Engineer: The target is a Rieske (2Fe-2S) protein from Acinetobacter.

Target sequence: MQAHSLISWSSLKPLQPAYALAVNVDLMVLRLEDDDAEQVVVMYGRCQHRGALMADAHIQGDKIVCGLHGSHYIYKTGINPRYLNKNLQKFKAWGRERSGFCRFRRN

Starting nanobody sequence: QVQLVESGGGSVQAGGSLRLSCAASGKTSSILFMGWFRQAPGKEREGVAALDRATGSTYYADSVKGRFTVSLDNAKNTVYLQMNSLKPEDTALYYCAAVALSSDNEYYEELKLYWGQGTQVTVSA

Structure prediction before any mutation:
């Protein structure tokens, strides 16, 4: 099994959504604050409502909010608390490589 | 696997109250959220209320806010829906739902959505 490099770790700012493309899938990458046990979140990068890029979304409290129609997802889980059947898939991911890359497992 | 069993449905006059219960069993430690959906005849199933097990945060549909309260008894793995000031528009089949995290996948954090069988709530004018 191989990890896929997504994006330079140094290009990520805490709680600022970033776009990555891997294996023809749009992804949202979110570096968490340094005191968080989980350092980075990677999820499917298209909102369940009309497919807006989640990398263009904004952070509000514990949620990432799609800009098109305001869909809310808890960014640590991908769960939409209003519509529990419209969650975003979260991928297992990590940072802190000495090369400075965020990586994830796919396939 | 998670199993969900609802109870507490029934008929009530407008302005009345009902309390729904949903007992979870199986791999309940994997449950992240529990909540309630409803479906009236001819309408899509809609979210009513949800509760985050880790934080205790609650979420409500606008149509029920201030009238319905979701709560959890962690010792019994049971979520409740207290429904007050019921209206005929609240008439629906009410489903318990749970979102659980699967640990069997090495590539992504799979979320599984589990449903109960539903319990009927009927509110007469």
């Amino acid at each position: 099994m191989q990890a896929h490099s997504l994006i330079s770790w140094s290009s990520l700012k805490p709680l600022q959504p970033a776009y990555a493309l891997a294996v023809n899938v749009d992804l949202m990458v979110l570096r968490l604050e340094d005191d968080d046990a989980e350092q980075v979140v990677v999820m499917y990068g298209r909102c369940q409502h009309r497919g807006a890029l989640m990398a263009d979304a904004h952070i509000q409290g514990d949620k990432i909010v799609c800009g098109l129609h305001g869909s809310h997802y808890i960014y640590k889980t991908g769960i939409n608390p209003r519509y529990l059947n419209k969650n975003l898939q979260k991928f297992k991911a990590w940072g802190r490589e000495r090369s400075g890359f965020c990586r994830f497992r796919r396939n | 696997q998670v199993q969900l069993v609802e109870s507490g449905g029934g008929s009530v006059q407008a302005g009345g109250s009902l309390r729904l219960s949903c007992a979870a069993s199986g791999k309940t430690s994997s449950i992240l959220f529990m909540g309630w959906f409803r479906q009236a005849p001819g309408k899509e199933r809609e979210g009513v209320a949800a509760l985050d097990r880790a934080t205790g945060s609650t979420y409500y549909a606008d149509s029920v806010k201030g009238r319905f309260t979701v709560s959890l008894d962690n010792a019994k793995n049971t979520v409740y829906l207290q429904m007050n000031s019921l209206k005929p528009e609240d008439t629906a089949l009410y489903y318990c739902a749970a979102v659980a995290l699967s640990s069997d996948n090495e590539y992504y954090e799979e979320l599984k959505l589990y449903w109960g069988q539903g319990t009927q709530v009927t509110v007469s004018a």

Analyst: All structures here are computer models, and the effects on binding are predicted from them, not measured.

Engineer: The first round is S57N/E110L, at binder positions with no consistent target contact. What happens?

Analyst: Predicted affinity increases, and both changes are kept. The binder's Asn57 and Tyr59 now hydrogen-bond to target Asp62, while Leu110 only grazes target Gln89. Binder Gly47 gains a backbone hydrogen bond with target Arg82, though some packing elsewhere is lost. The new bonds plausibly explain the gain, but neither change is isolated.

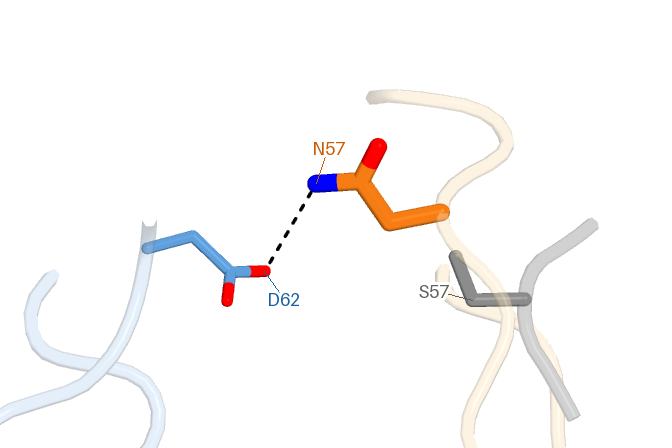
S57N beside target Asp62, with the old side chain gray, the new one orange and the target blue. The close-ups each come from a single predicted structure, whose polar contacts are dashed; the text follows the consensus of the predictions, so the two can differ.

Engineer: What about D52S/Y59F/Y107F? Binder Asp52 brushes target Ile74, Tyr59 bonds to target Asp62, and Tyr107 lies against target Met1, Arg105, Arg106 and Asn107.

Analyst: It ranks far worse than the best design so far, and no reliable bound structure emerges. Phenylalanine lacks tyrosine's hydroxyl, so losing the Asp62 bond may contribute.

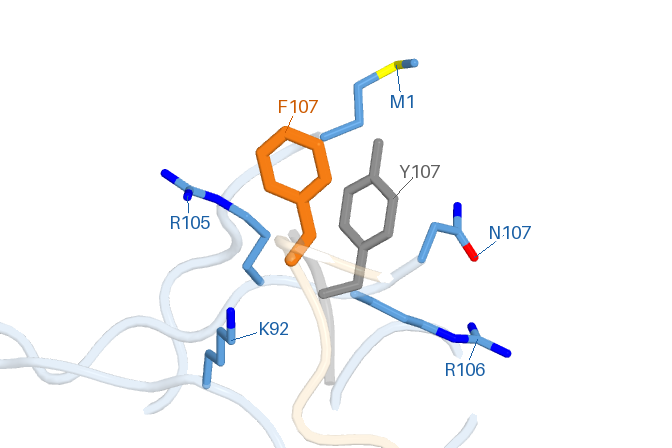
Y107F with target Met1, Lys92 and Arg105 through Asn107.

Engineer: Next is F33M/Y107K. Binder Phe33 sits against target Ile74, Ile79, Pro81 and Leu84, and Tyr107 against both ends of the target chain.

Analyst: Predicted affinity decreases. Met33 reaches the same hydrophobic patch. Lys107 retains a backbone bond to target Lys92 but packs only against target Arg105, and the bond to target Arg82 disappears. A narrow, positive side chain may be a poor substitute for a ring beside arginines.

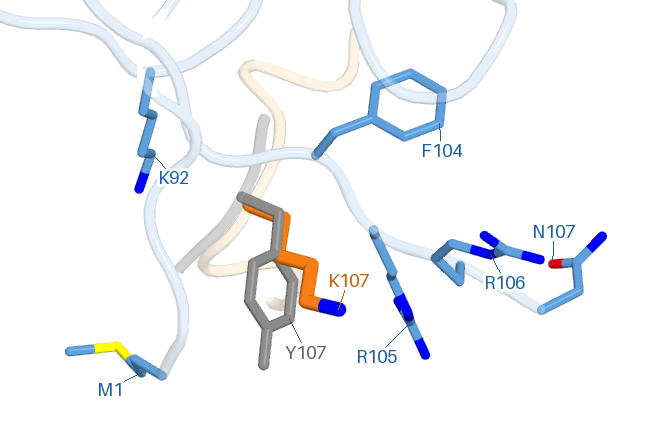
Y107K with target Met1, Lys92 and Phe104 through Asn107.

Engineer: And V99G/E109Q? Binder Val99 touches target Ile79 and Leu84, while Glu109 forms a salt bridge and a backbone bond with target Lys90.

Analyst: The pair is predicted to be very damaging, leaving the binder's placement uncertain. Glycine removes a hydrophobic side chain and glutamine removes the bridge's negative charge. Either could be responsible.

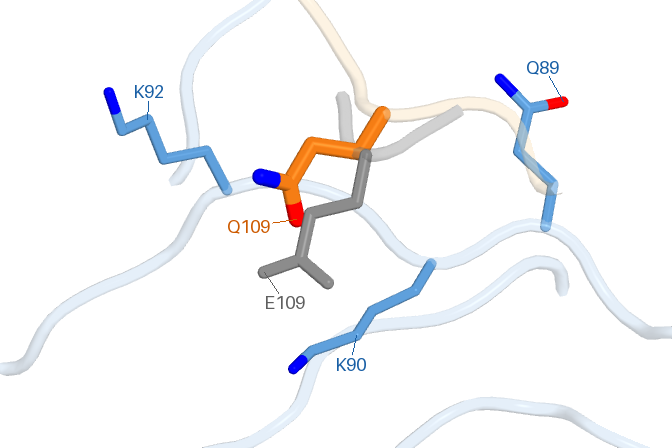
E109Q with target Gln89, Lys90 and Lys92.

Engineer: How does Y108F/L113M fare? Binder Tyr108 rests against target Gln89 and Phe91, and Leu113 against target Leu84.

Analyst: It ranks far worse, with no dependable model of the complex. Both changes are chemically mild, and the earlier contacts don't explain so large a drop.

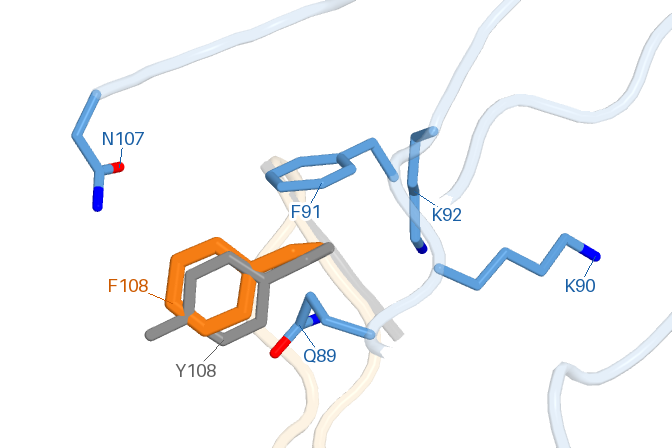
Y108F with target Gln89 through Lys92 and Asn107.

Engineer: F33K/D104Q/L110H alters the binder's ring on the hydrophobic patch, its Asp104 salt bridge to target Lys92, and its light touch on target Gln89. What follows?

Analyst: Predicted affinity decreases sharply, and no convincing pose remains. Burying lysine among nonpolar residues is probably costly, as losing the bridge may be.

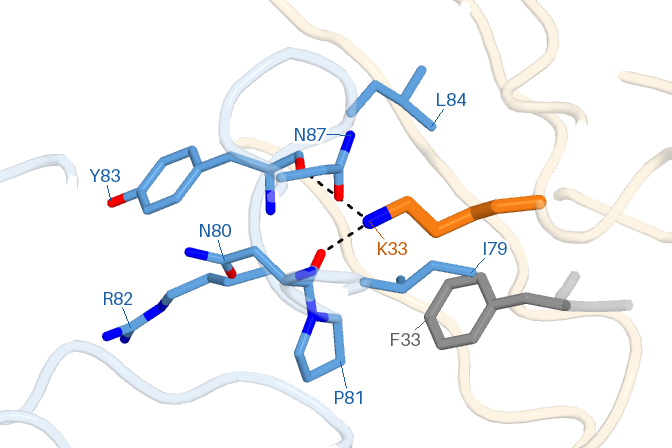
F33K with target Ile79 through Leu84 and Asn87.

Engineer: Then D52G/Y59I? Binder Asp52 skims target Ile74, while Tyr59 contacts target Asp62, Ile74 and Pro81.

Analyst: That ranks much worse, without a trustworthy structure. Isoleucine offers neither a flat ring nor a hydroxyl, and glycine may loosen the CDR2 loop.

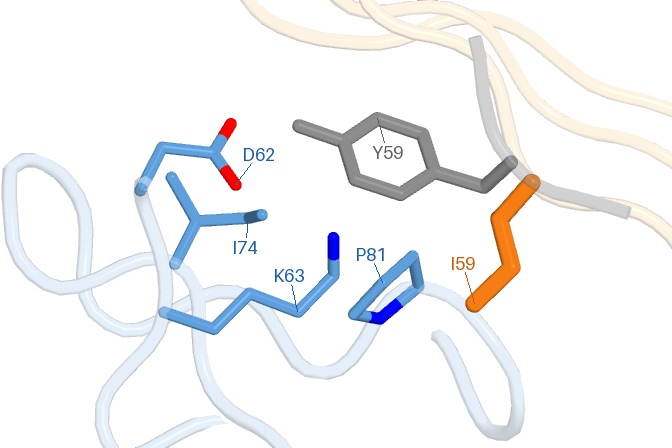
Y59I with target Asp62, Lys63, Ile74 and Pro81.

Engineer: What about N57S/D104A/Y107F? Binder Asn57 bonds to target Asp62, Asp104 pairs with target Lys92, and Tyr107 covers the target's chain ends.

Analyst: These are predicted to be highly damaging, and the binding mode is unresolved. The starting design forms an interface with Ser57, so that reversal alone seems an incomplete explanation. The lost charge or hydroxyl may matter too.

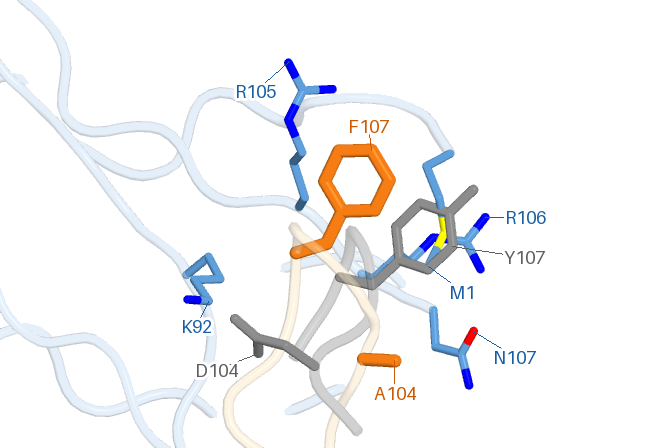
Y107F and D104A with target Met1, Lys92 and Arg105 through Asn107.

Engineer: Next, R53K/E109D/L110G. Binder Arg53 has no lasting contact, Glu109 pairs with target Lys90, and Leu110 grazes target Gln89.

Analyst: Predicted affinity decreases greatly, with no clear pose. Aspartate keeps the charge but has a shorter reach, and the neighbouring glycine could make this backbone-bonded stretch of CDR3 too flexible.

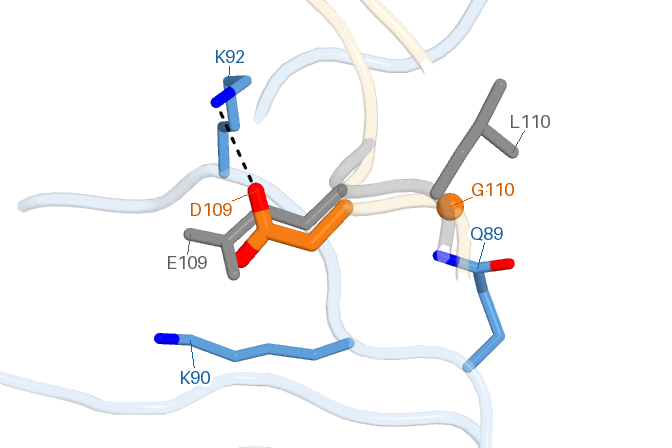
E109D and L110G with target Gln89, Lys90 and Lys92.

Engineer: And E106D/Y108L/L113F? Binder Glu106 lies against target Met1, Tyr108 against target Gln89 and Phe91, and Leu113 against target Leu84.

Analyst: This ranks better and becomes the best design so far. Leu108 and Phe113 keep their predecessors' partners, while Asp106 lightly touches target Met1, Lys92 and Arg105. A better hydrophobic fit is possible, but the contacts single out no cause. Position 108 evidently needs no ring in this combination.

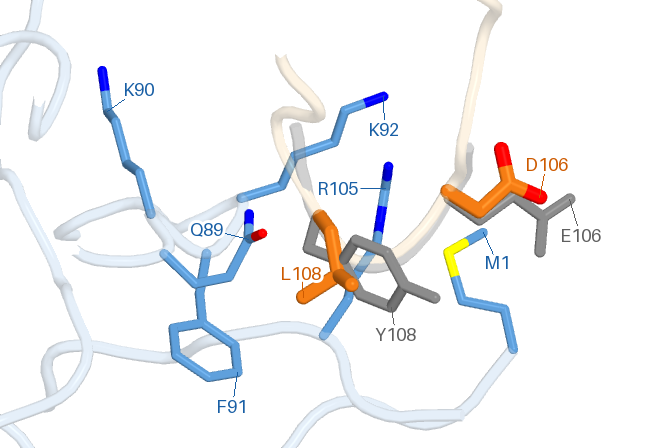
Y108L and E106D with target Met1, Gln89 through Lys92 and Arg105.

Engineer: From there, E109I/L110D? Binder Glu109 bridges to target Lys90 but also sits near the negative target Glu38. Leu110 still brushes target Gln89.

Analyst: The changes are predicted to be severely damaging, and no credible complex results. Losing the salt bridge may outweigh any relief from repulsion, though Asp110 could also hurt.

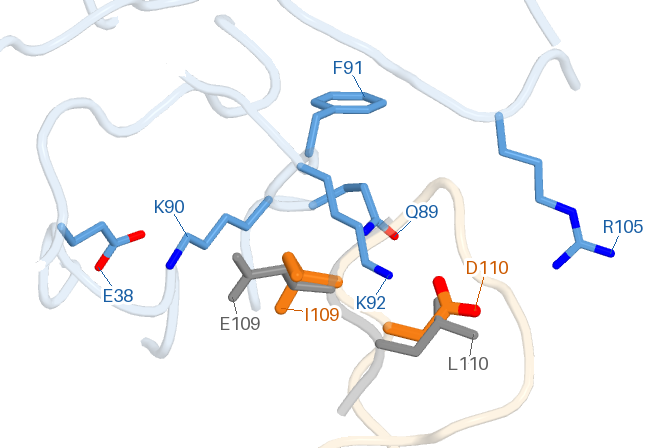
E109I and L110D with target Glu38, Gln89 through Lys92 and Arg105.

Engineer: N57R/E109D replaces the binder's partners for target Asp62 and Lys90. How does it rank?

Analyst: Far worse, with the binder's position undetermined. Both new charges complement those partners, which suggests that length and geometry matter as well as charge.

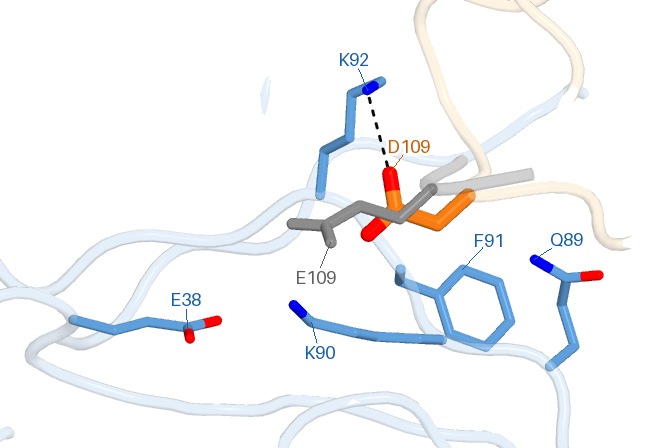
E109D with target Glu38 and Gln89 through Lys92.

Engineer: N57A/E109T/L110N changes those same binder residues, plus the leucine near target Gln89. What is the result?

Analyst: There is a large decrease in predicted affinity and no reliable pose. Alanine cannot make a side-chain hydrogen bond and threonine cannot make a salt bridge, so both polar anchors are probably weakened.

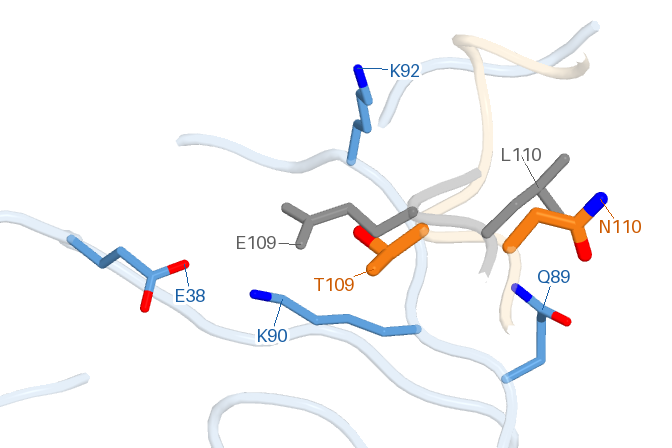
E109T and L110N with target Glu38, Gln89, Lys90 and Lys92.

Engineer: What about N57D/L110Q, at the binder's hydrogen bond to target Asp62 and its faint contact with target Gln89?

Analyst: It ranks far worse. Gln110 still skims the same residue, but Asp57 puts a negative charge near target Asp62 in place of the bond. Binder Glu46 loses a salt bridge to target Arg82, and binder Gly47 loses its backbone bond there. Repulsion is a likely contributor.

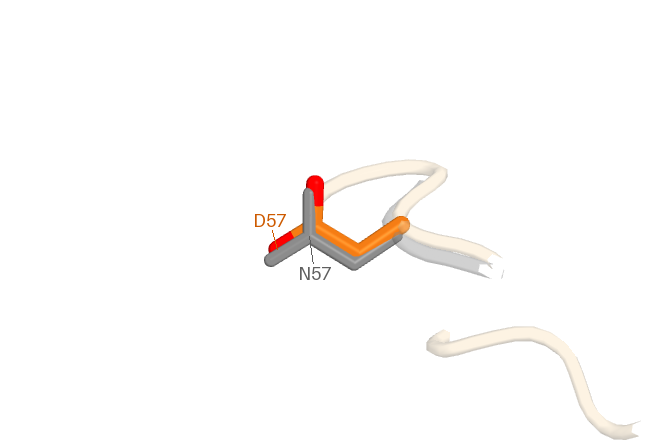
N57D, with the earlier binder overlaid on the new pose and no target residue near enough to draw.

Engineer: Next is F33Y/D104N/Y107R. Binder Phe33 covers the hydrophobic patch, Asp104 now has no consistent contact, and Tyr107 meets the target's chain ends.

Analyst: The set is predicted to be very damaging and gives no dependable structure. An added hydroxyl may suit the nonpolar patch poorly, and Arg107 could be repelled by target Arg105 and Arg106.

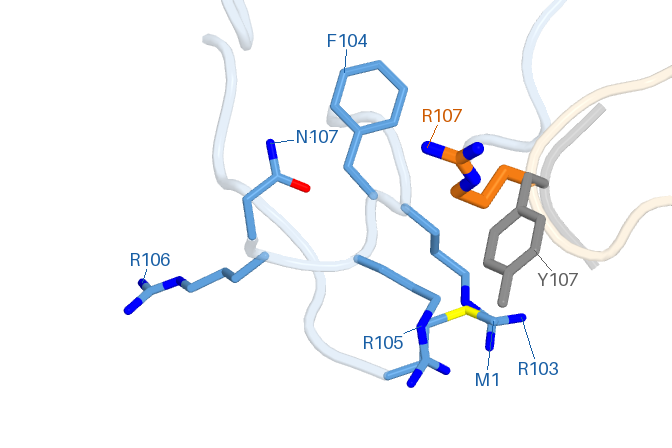
Y107R with target Met1 and Arg103 through Asn107.

Engineer: And Y59E/Y107H/L108P? Binder Tyr59 contacts target Asp62, Lys63, Ile74 and Pro81. Tyr107 bonds to the backbone of target Lys92, and Leu108 meets target Gln89 and Phe91.

Analyst: Predicted affinity decreases, and the pose shifts. Glu59 bonds to target His72 and, of the old partners, keeps only Pro81. His107 touches target Met1 and Asn107 but loses the backbone bond, while Pro108 just reaches target Arg105. Proline may distort the loop, and glutamate may be unwelcome near target Asp62.

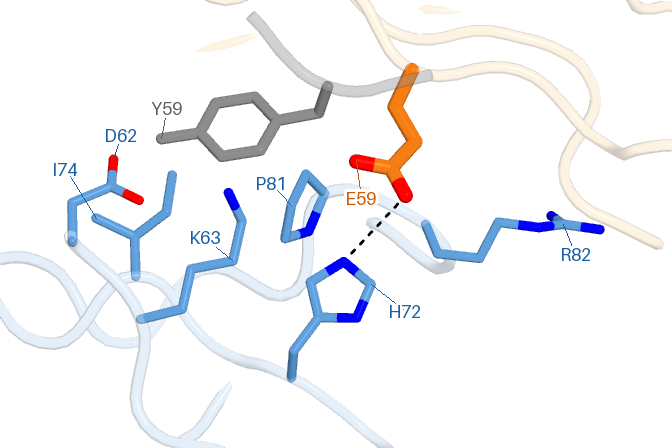
Y59E with target Asp62, Lys63, His72, Ile74, Pro81 and Arg82.

Engineer: How about D52L/G56R/L101S? Binder Asp52 grazes target Ile74, while Gly56 and Leu101 make no lasting contact.

Analyst: The combination is predicted to be advantageous and is carried forward. Leu52 lightly touches target Asp62, Ile74 and Thr77, while the other two find no regular partner. Removing a negative charge near target Asp62 might help, but such slight contacts leave the cause unclear.

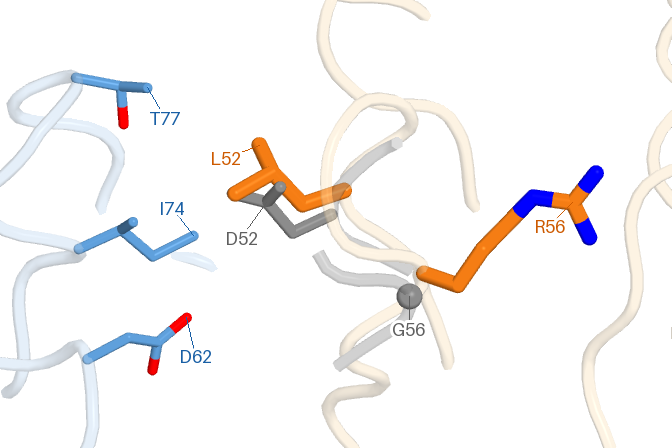
D52L and G56R with target Asp62, Ile74 and Thr77.

Engineer: Then F33L/A97F/Y107S? Binder Phe33 sits on the hydrophobic patch, Ala97 just reaches target Leu84, and Tyr107 lies along target Arg105 through Asn107.

Analyst: It ranks much worse, and the complex cannot be modelled with confidence. Removing both rings probably costs packing, while Phe97 may crowd target Leu84.

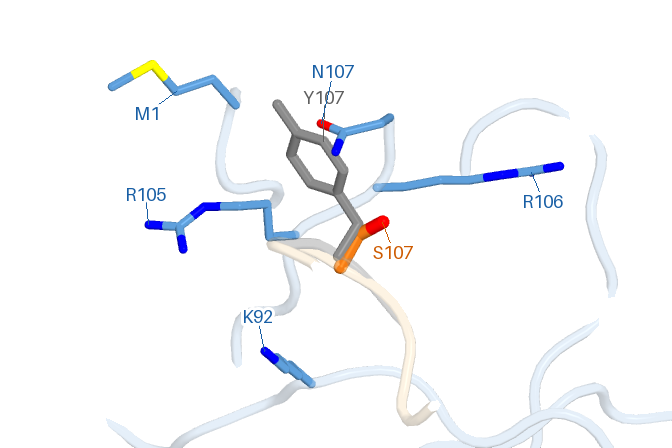
Y107S with target Met1, Lys92 and Arg105 through Asn107.

Engineer: What does N105F/L111V do? Binder Asn105 has a backbone hydrogen bond with target Lys92, and Leu111 brushes target Thr77, Ile79 and Asn87.

Analyst: Predicted affinity decreases steeply. Phe105 only grazes target Lys92, although binder Asp106 picks up a bond there. Val111 retains just a faint contact with target Asn87, and binder Glu109 loses its bond to target Gln89. CDR3 may sit less snugly as a result.

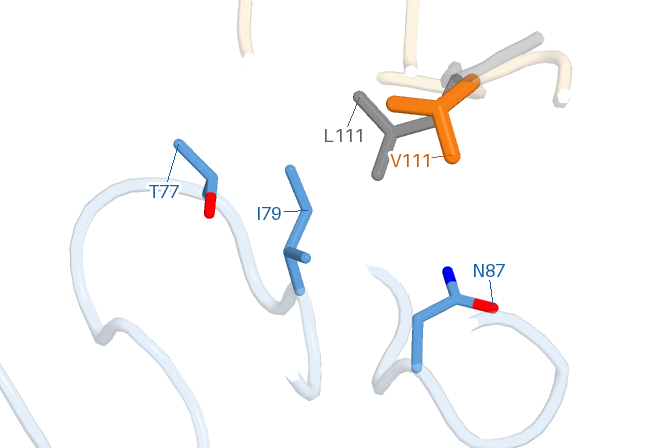
L111V with target Thr77, Ile79 and Asn87.

Engineer: Which design is best overall?

Analyst: The one carrying D52L/G56R/S57N/L101S/E106D/Y108L/E110L/L113F. It ranks far better than the start, and its interface is predicted with confidence.

Final sequence: QVQLVESGGGSVQAGGSLRLSCAASGKTSSILFMGWFRQAPGKEREGVAALLRATRNTYYADSVKGRFTVSLDNAKNTVYLQMNSLKPEDTALYYCAAVASSSDNDYLELLKFYWGQGTQVTVSA

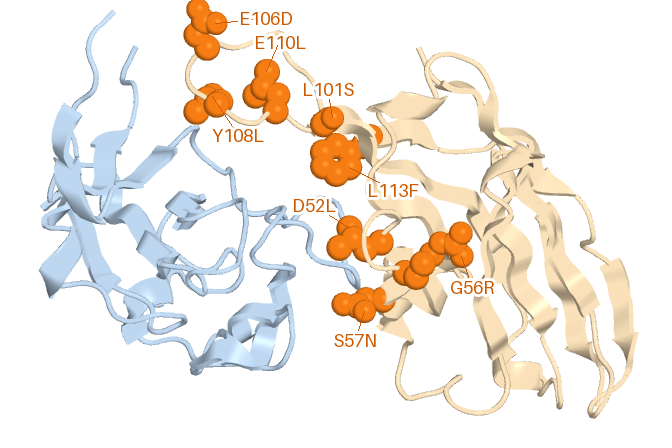
The final complex, with the target pale blue, the binder pale orange and side chains that differ from the start as orange spheres.

Engineer: What does this target want from a binder?

Analyst: Every round combines changes, so preferences at single positions are inferences. The predictions favor nonpolar cover for target Ile74, Ile79, Pro81 and Leu84, supplied by the binder's Phe33, Phe37, Val99, Phe113 and Trp115. Beside that patch, they favor neutral hydrogen-bonding side chains, binder Asn57 and Tyr59, facing target Asp62. The binder's framework contributes too, with Glu46 and Gly47 holding target Arg82.

In CDR3, they favor backbone bonds along target Gln89 through Lys92, tyrosine at binder position 107 against the target's C-terminal residues, leucine at 108 against target Phe91, and glutamate at 109 to reach target Lys90.

They disfavor designs that put charge or added polarity at binder position 33, a charge of either sign at 57, or proline at 108, as well as those that replace Tyr59, Tyr107 or Glu109, even with a close chemical relative.